Substitutions in a nanobody against UPF0250 protein EV695_4011

The target is the bacterial UPF0250 protein EV695_4011: MTVQDEETLIEFPCEFPVKVMGAAIPEFHSAVDKIVKTHDPEYNPDQTKQNTSKTGKYVSLTLTIHAKDKPQLDALYQDLTNHELVVWAL

The starting binder is a nanobody, numbered sequentially along its chain: QLQLVESGGGLVQAGGSMRLSCAASGFSSNDPMGWHRQAPGKQRELVAKISPKGTLYDDSVKGRFTISRDNTKNTVYLQMNSLKVEDTAVYYCAAQAMLGYPASLYWGQGTQVTVSS

Co-folded model of the target and the binder:
Amino acid sequence: MTVQDEETLIEFPCEFPVKVMGAAIPEFHSAVDKIVKTHDPEYNPDQTKQNTSKTGKYVSLTLTIHAKDKPQLDALYQDLTNHELVVWAL
Amino acid sequence: QLQLVESGGGLVQAGGSMRLSCAASGFSSNDPMGWHRQAPGKQRELVAKISPKGTLYDDSVKGRFTISRDNTKNTVYLQMNSLKVEDTAVYYCAAQAMLGYPASLYWGQGTQVTVSS
Repeated sequence: MTVQDEETLIEFPCEFPVKVMGAAIPEFHSAVDKIVKTHDPEYNPDQTKQNTSKTGKYVSLTLTIHAKDKPQLDALYQDLTNHELVVWAL
Repeated sequence: QLQLVESGGGLVQAGGSMRLSCAASGFSSNDPMGWHRQAPGKQRELVAKISPKGTLYDDSVKGRFTISRDNTKNTVYLQMNSLKVEDTAVYYCAAQAMLGYPASLYWGQGTQVTVSS
């Protein structure tokens, strides 16, 4: 996808997919859940998809976020990417 | 406009040290940045990540490698000490722009690090 070179309009509110990568340990899941619930009180962890890396050392979680506006998404991404257990939030 | 340029790679003897640099054009000092590496026949894997609140290291490099950032030069460094043959790889700088959606990683072209025994 080439959207990083093009301005993309997001119509809020919407369901927005966020992929978070980190170490394959339970503390990573707990940290992500806590951060996400702070920013999205309607977050349903049952909708989260998980993939584990080939080595088993890392996992990615694909979250379904109820995004109400851009400031909310910006704050969520900042908290995720700044957490010590998070590698990237995409 | 966004660009990552790595430098500092080369040949080094095991036990030696080397410092990689990544000049980041168009990224802000708040954008998370990091290093990944890809050894022959292996997948690209995390080495280290830095953001305003801290750093993260893969267990294979903890205590030997240090990631740092010079915000005045918009440059990220990887100091690699006590190098092992297993550290031989192409090292890629990575960054995430915090203002774009959908979010994605940007990559440099890579710099070869070869550790000889």

All structures and outcomes here are computed predictions, untested by experiment.

Do G34M and L105H in the binder hurt or help its predicted binding?

Result: They hurt, and the start remains the incumbent. H105 in CDR3 keeps the leucine's contact with target W88 and adds target L90, while position 34 shifts from grazing target W88 to grazing V87. However, binder H36 and A94 both lose hold of W88, suggesting that the pair disturbs the fit around this tryptophan.

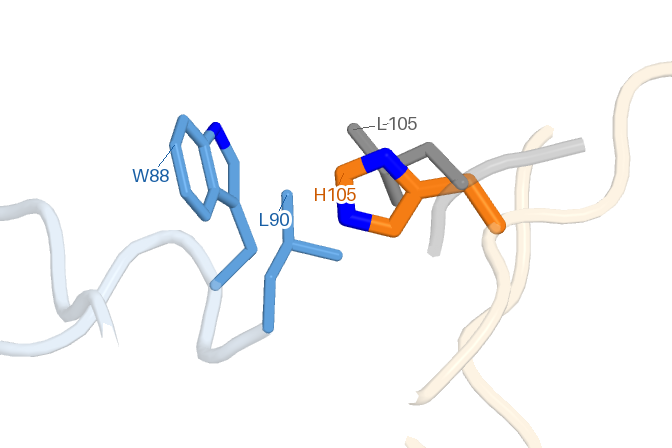
L105H beside target W88 and L90, with the old side chain gray, the new one orange and target residues blue. The close-ups each come from a single predicted structure, whose polar contacts are dashed; a bond that most other predictions lack is treated as absent in the text.

Could L56W and D58W cost the binder some of its grip?

Result: Yes, the modelled grip loosens. In CDR2, W56 lies against target E84, whereas the leucine met target V87. Binder D58 forms a salt bridge with target K57 and a hydrogen bond to target Y58; tryptophan finds no lasting partner there. Giving up both a nonpolar match and a charge pair probably explains the decline.

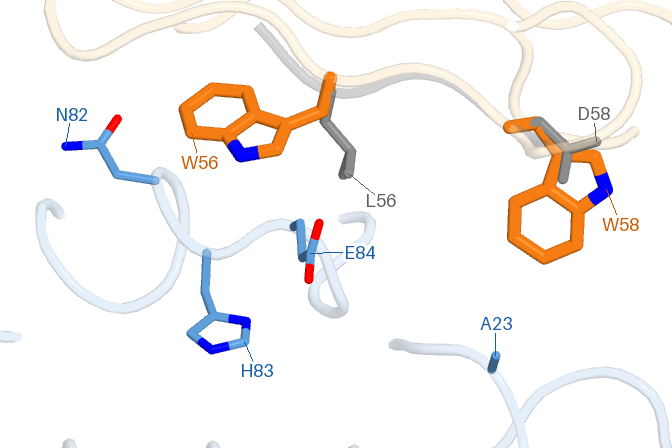
L56W and D58W near target A23, N82, H83 and E84, with the old binder overlaid on the new pose.

Is the A94L, Y101M mutant likely to gain or lose affinity?

Result: It is likely to lose a great deal. In the incumbent's CDR3, A94 touches target W88, and Y101 nestles among target I10, F16, K70, L73, D74 and Y77, hydrogen bonding to L73 and D74. The mutant cannot be placed reliably, so crowding by leucine and loss of the aromatic ring are only possible causes.

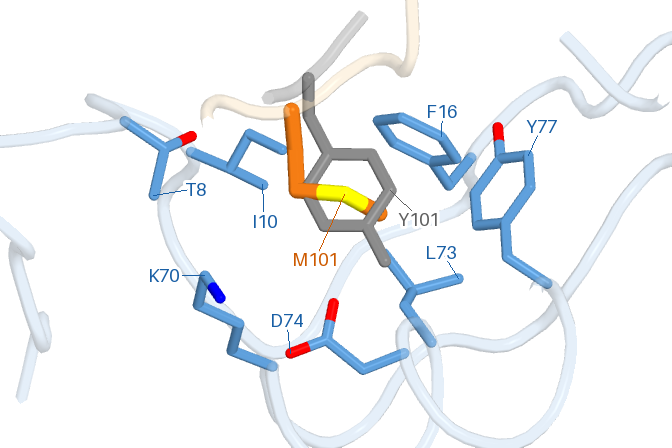
Y101M among target I10, F16, K70, L73, D74 and Y77.

Do P32Q and M33T improve binding?

Result: No, they are predicted to make it worse. In CDR1, Q32 keeps the proline's contact with target T81, bonds to its backbone and reaches target W88. Position 33 only brushes W88 either way. These contacts do not explain the loss.

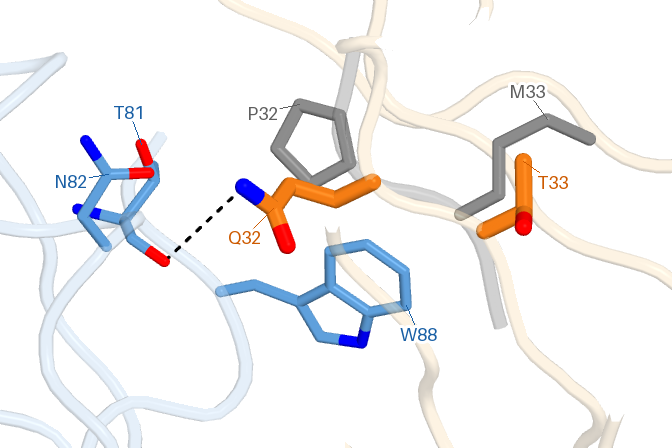
P32Q and M33T beside target T81, N82 and W88.

What consequence do Y101R and L105F have for binding?

Result: Predicted binding becomes much weaker. Arginine puts a positive charge where the tyrosine meets target I10, F16 and K70, plausibly a poor match for nonpolar groups and a lysine. Phenylalanine enlarges the side chain beside target W88. No dependable complex emerges, and neither substitution can be blamed alone.

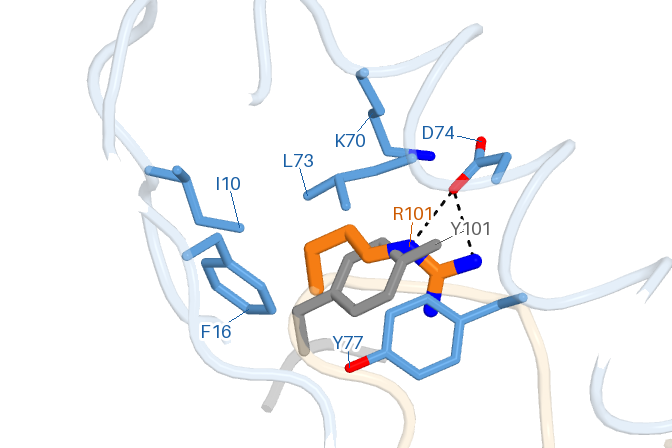
Y101R among target I10, F16, K70, L73, D74 and Y77.

If we make G34R and L99F, do we lose affinity?

Result: Yes, predicted affinity falls. R34 reaches further than glycine, meeting target W88 and bonding to the backbone of target V87, while F99 gains only glancing contacts. Despite new bonds from CDR2, binder H36 and A94 again lose W88. The same happens in the mutant carrying G34M, so position 34 may have little room for a long side chain.

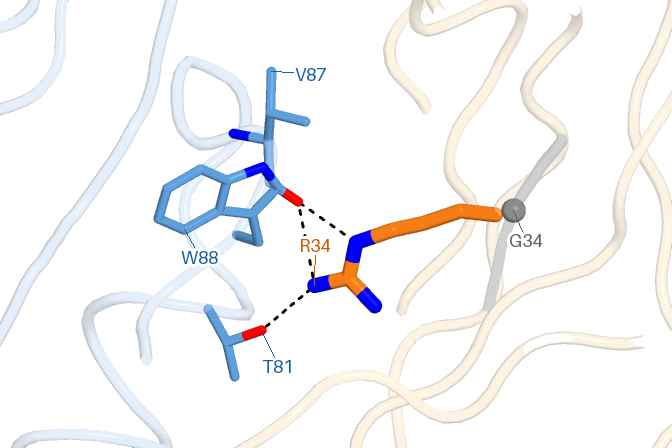
G34R beside target T81, V87 and W88.

Do Y101F and S104P hurt or help binding?

Result: They are predicted to hurt. F101 keeps the tyrosine's neighbours but, lacking the hydroxyl, loses the hydrogen bonds to target L73 and D74. P104 gives up the serine's faint contacts, and adjacent A103 leaves target Y77 and L90. Either the missing hydroxyl or a loop reshaped by proline could be responsible.

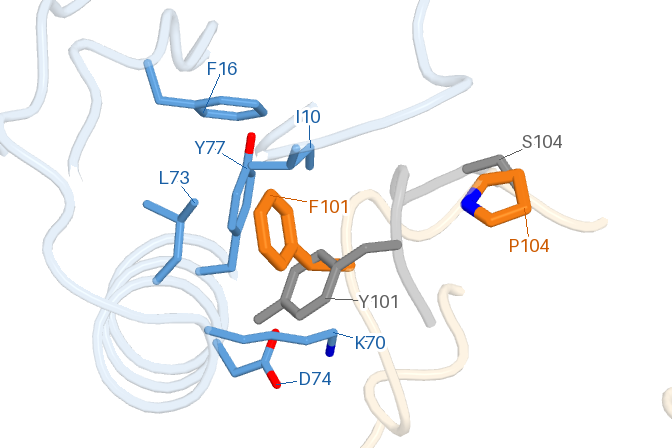
Y101F and S104P with target I10, F16, K70, L73, D74 and Y77, the old binder overlaid on the new pose.

Could Q96L and M98R cost the binder some of its grip?

Result: No, the modelled grip stays about as before, and the incumbent is retained. L96 still touches target W88 and L90 but loses the glutamine's hydrogen bond to the backbone of target A89. R98 takes up a bond to that backbone while keeping the methionine's contact with target Y77, so one substitution may compensate for the other.

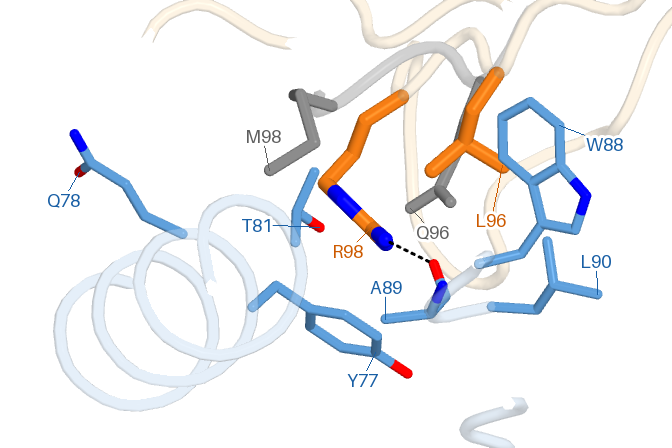
Q96L and M98R near target Y77, T81, W88, A89 and L90.

Is the A94K, P102L mutant likely to gain or lose affinity?

Result: It is likely to lose affinity. Binder A94 rests against target W88, whereas P102 has no stable partner. The mutant's placement is uncertain, so its contacts cannot be read. Both mutants that enlarge A94 fare poorly, which hints at limited space, though each carries a second substitution.

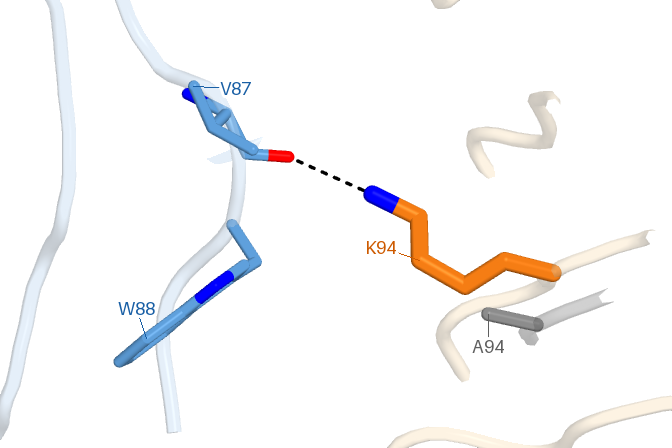
A94K beside target V87 and W88.

Do M98K and P102Y improve binding?

Result: Yes, predicted binding improves, and this mutant becomes the incumbent. K98 keeps the contact with target Y77 and adds a salt bridge to target D74, despite the like charge of target K70 nearby. Y102 lays a ring against target I10 and F16, which proline did not engage. Both plausibly contribute. Binder Y101 meanwhile trades its bonds to the target's L73 and D74 backbone for contacts with target E7 and F12, and binder Q96 gains a hydrogen bond to target T81.

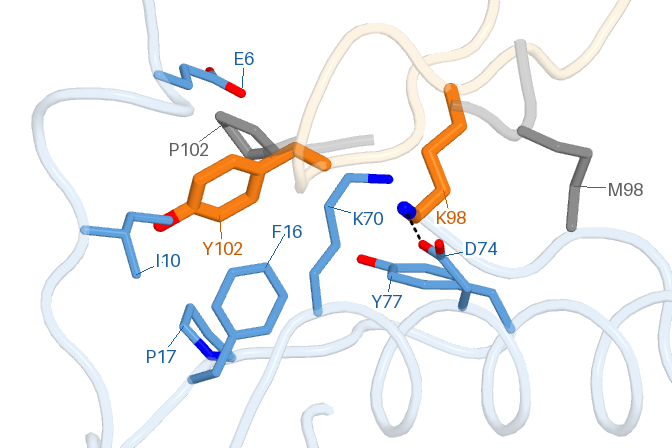
M98K and P102Y with target I10, F16, P17, K70, D74 and Y77.

What consequence do M33A and K98N have for binding?

Result: Binding is expected to become far weaker. Asparagine is shorter than lysine and uncharged, so it cannot preserve the salt bridge to target D74. Binder M33 hardly meets target W88, but might support the nanobody's own structure. With no trustworthy model of this complex, both explanations are tentative.

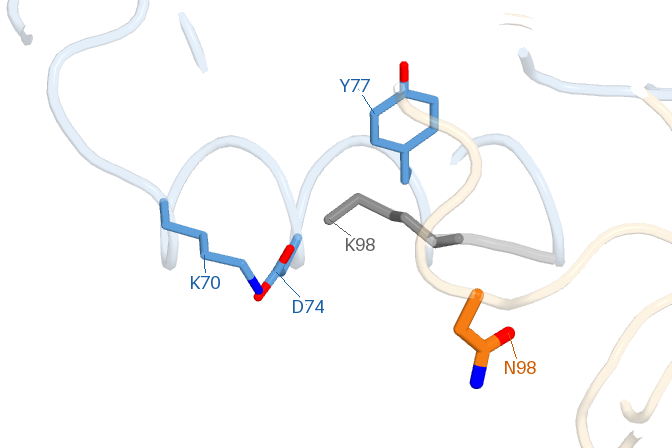
K98N near target K70, D74 and Y77, with the mutant overlaid on the earlier design's pose.

If we make Q96V and A103W, do we lose affinity?

Result: Yes, computed affinity falls. V96 stays against target W88 and L90 but cannot make the glutamine's hydrogen bonds to target T81 and A89. W103 meets the same target residues as alanine, Y77 and L90, while binder K98 loses Y77. The pair seems to sacrifice polar bonds for bulk that finds no new partner.

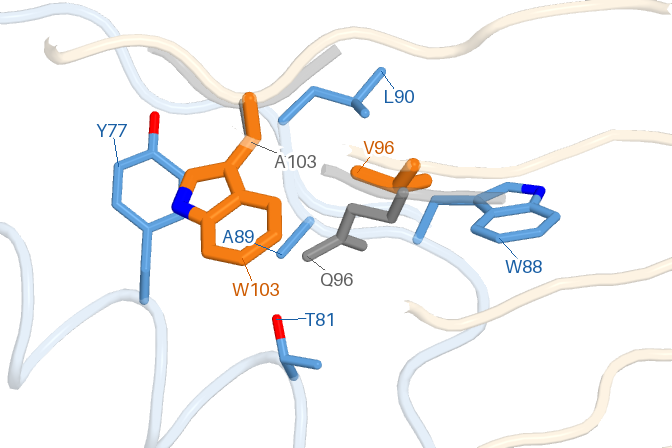
Q96V and A103W beside target Y77, T81, W88, A89 and L90.

Do G54S and G100R hurt or help binding?

Result: They are predicted to help, and both pass into the new incumbent. Neither glycine contributed much contact. Now S54 in CDR2 touches target E84, while R100 in CDR3 lies along target L9 and uses its backbone to bond to target E7. Binder Y101 also gains target L9 and a bond to the backbone of I10. Closer engagement of this target loop may supply the benefit, though serine could share the credit.

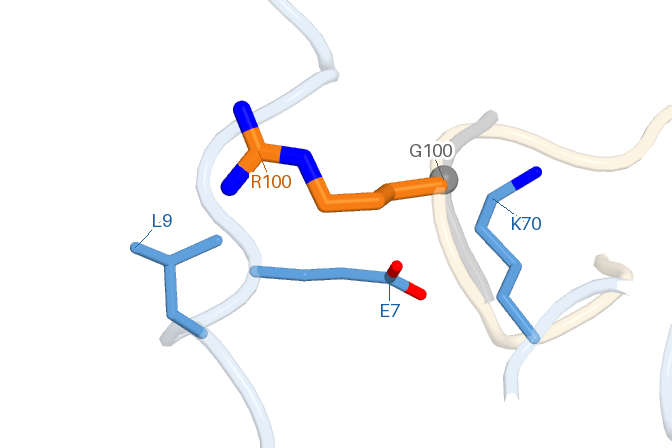
G100R beside target E7, L9 and K70.

Could L105V and Y106N cost the binder some of its grip?

Result: Yes, the modelled grip loosens sharply. The incumbent's L105 spans target W88 and L90, but the shorter valine reaches only W88. N106 loses the tyrosine's contact with target Q4, and binder Q96 no longer bonds to target T81. Shrinking both side chains apparently leaves this end of CDR3 poorly supported.

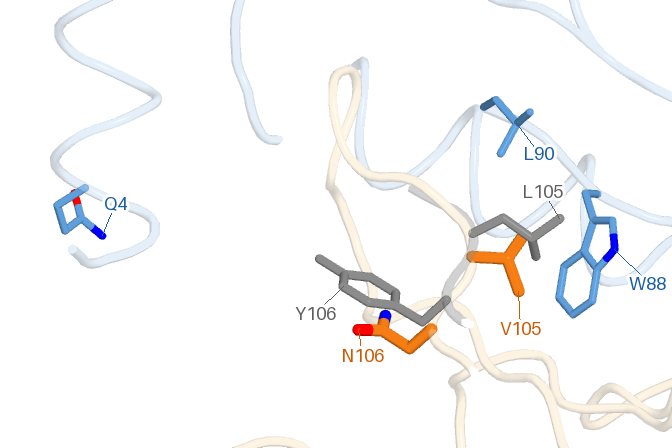
L105V and Y106N with target Q4, W88 and L90.

Is the S54Y, D58E mutant likely to gain or lose affinity?

Result: It is likely to lose heavily. Tyrosine replaces a small residue beside target E84. Glutamate keeps the aspartate's charge, but its extra length could spoil the bonds to target K57 and Y58. No reliable binding arrangement is predicted, so the cause remains open.

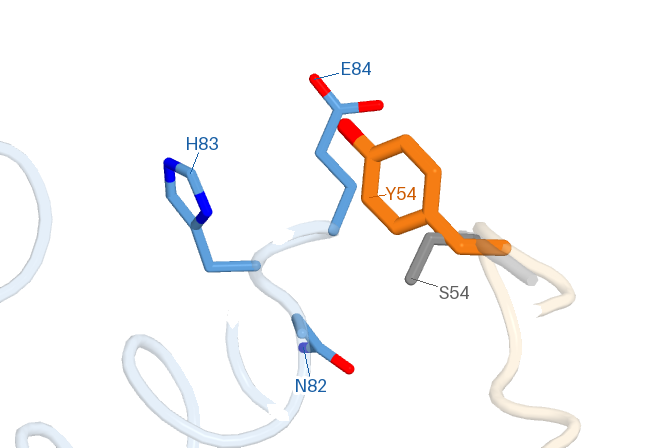
S54Y beside target N82, H83 and E84.

Do S51N and Y101L improve binding?

Result: No, predicted binding is much worse. The incumbent's Y101 contacts target E7, L9, I10, F12, F16 and K70, with hydrogen bonds to E7 and I10. Leucine retains only K70. Position 51 merely skims the target before and after, so the lost tyrosine is the likelier cause, in keeping with the other mutants that replace it.

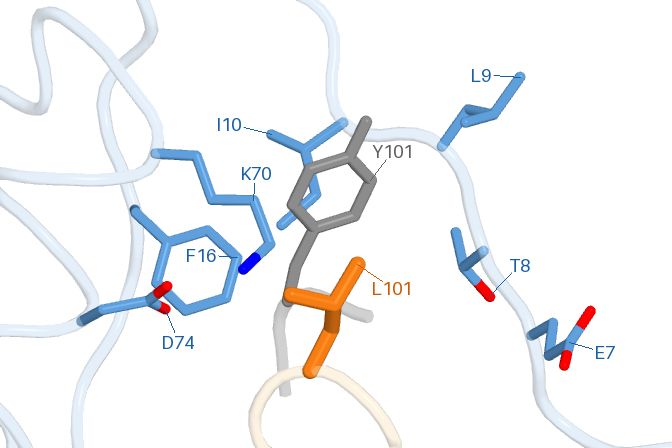
Y101L among target E7, L9, I10, F16 and K70.

What consequence do Q96L and Y102I have for binding?

Result: Predicted binding becomes far weaker. L96 forfeits the hydrogen bonds to target T81 and A89. I102 loses the tyrosine's hold on target E7, F16 and P17, and the backbones of binder R100 and Y101 release E7 too. Q96L was tolerated alongside M98R, which casts suspicion on Y102I, but here no arginine at 98 takes over the bond to A89.

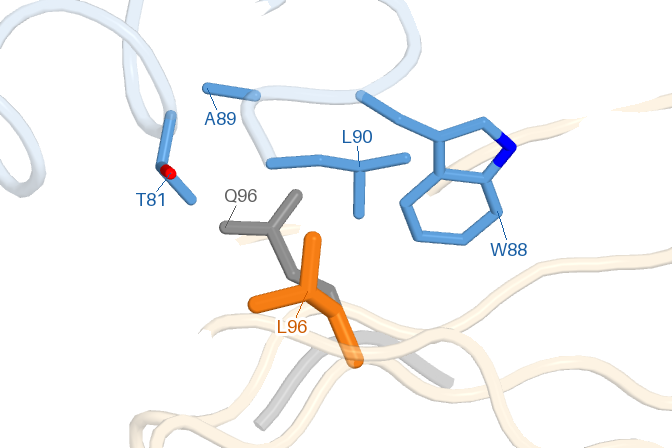
Q96L beside target T81, W88, A89 and L90.

If we make K98R and L99I, do we lose affinity?

Result: No, we are predicted to gain it, and this mutant becomes the incumbent. R98 keeps the salt bridge to target D74 and the contact with target Y77, still near target K70, and now also fits closely against D74. I99 only grazes target Q4 and E7, where leucine sat against Q4 and D5. Arginine's broad guanidinium group may suit this site better, though its effect is not isolated.

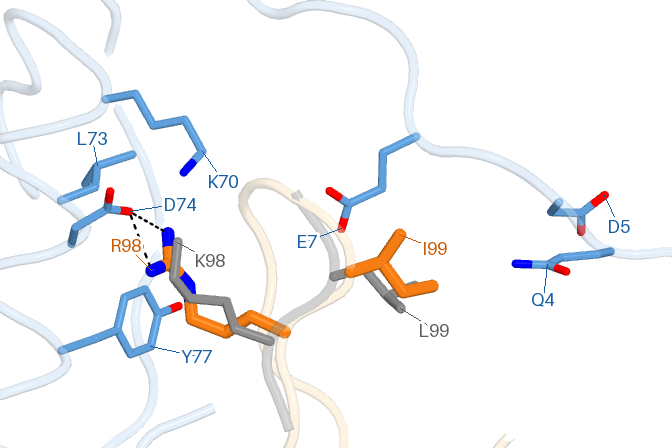
K98R and L99I with target Q4, D5, E7, K70, D74 and Y77.

The best design carries G54S, M98R, L99I, G100R and P102Y, and is predicted to bind far better than the start: QLQLVESGGGLVQAGGSMRLSCAASGFSSNDPMGWHRQAPGKQRELVAKISPKSTLYDDSVKGRFTISRDNTKNTVYLQMNSLKVEDTAVYYCAAQARIRYYASLYWGQGTQVTVSS

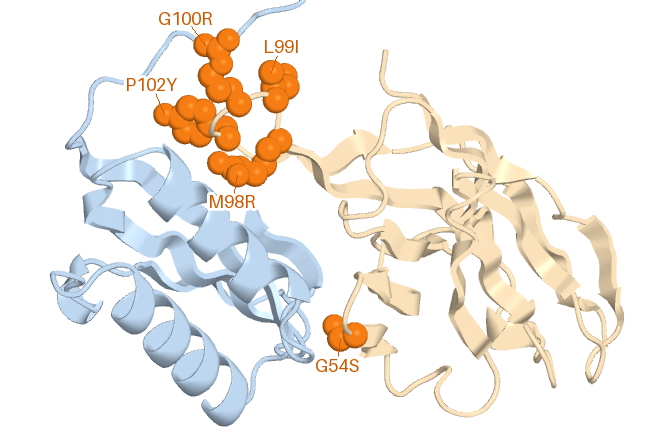
The final complex, with the target pale blue, the binder pale orange and side chains that differ from the start as orange spheres.

The predictions favor a CDR3 with tyrosines at 101 and 102 covering the nonpolar patch around target I10 and F16, and backbone bonds from positions 100 to 102 to target E7. They also favor arginine at 100 along target L9, and a long, positive side chain at 98 beside target D74 and Y77.

Around target W88 and L90, they favor keeping binder G34, A94 and A103 small, with H36 and Q96 supplying hydrogen bonds and L105 nonpolar contact. In CDR2, the preferred design has K49 bonding to the target backbone, a small serine at 54, leucine at 56 against target V87, and aspartate at 58 paired with target K57 and Y58. Since substitutions come in pairs, individual preferences remain inferences, but the predictions argue against crowding target W88, replacing the tyrosine at 101 or 102, or removing a charge pair or hydrogen bond with nothing to take its place.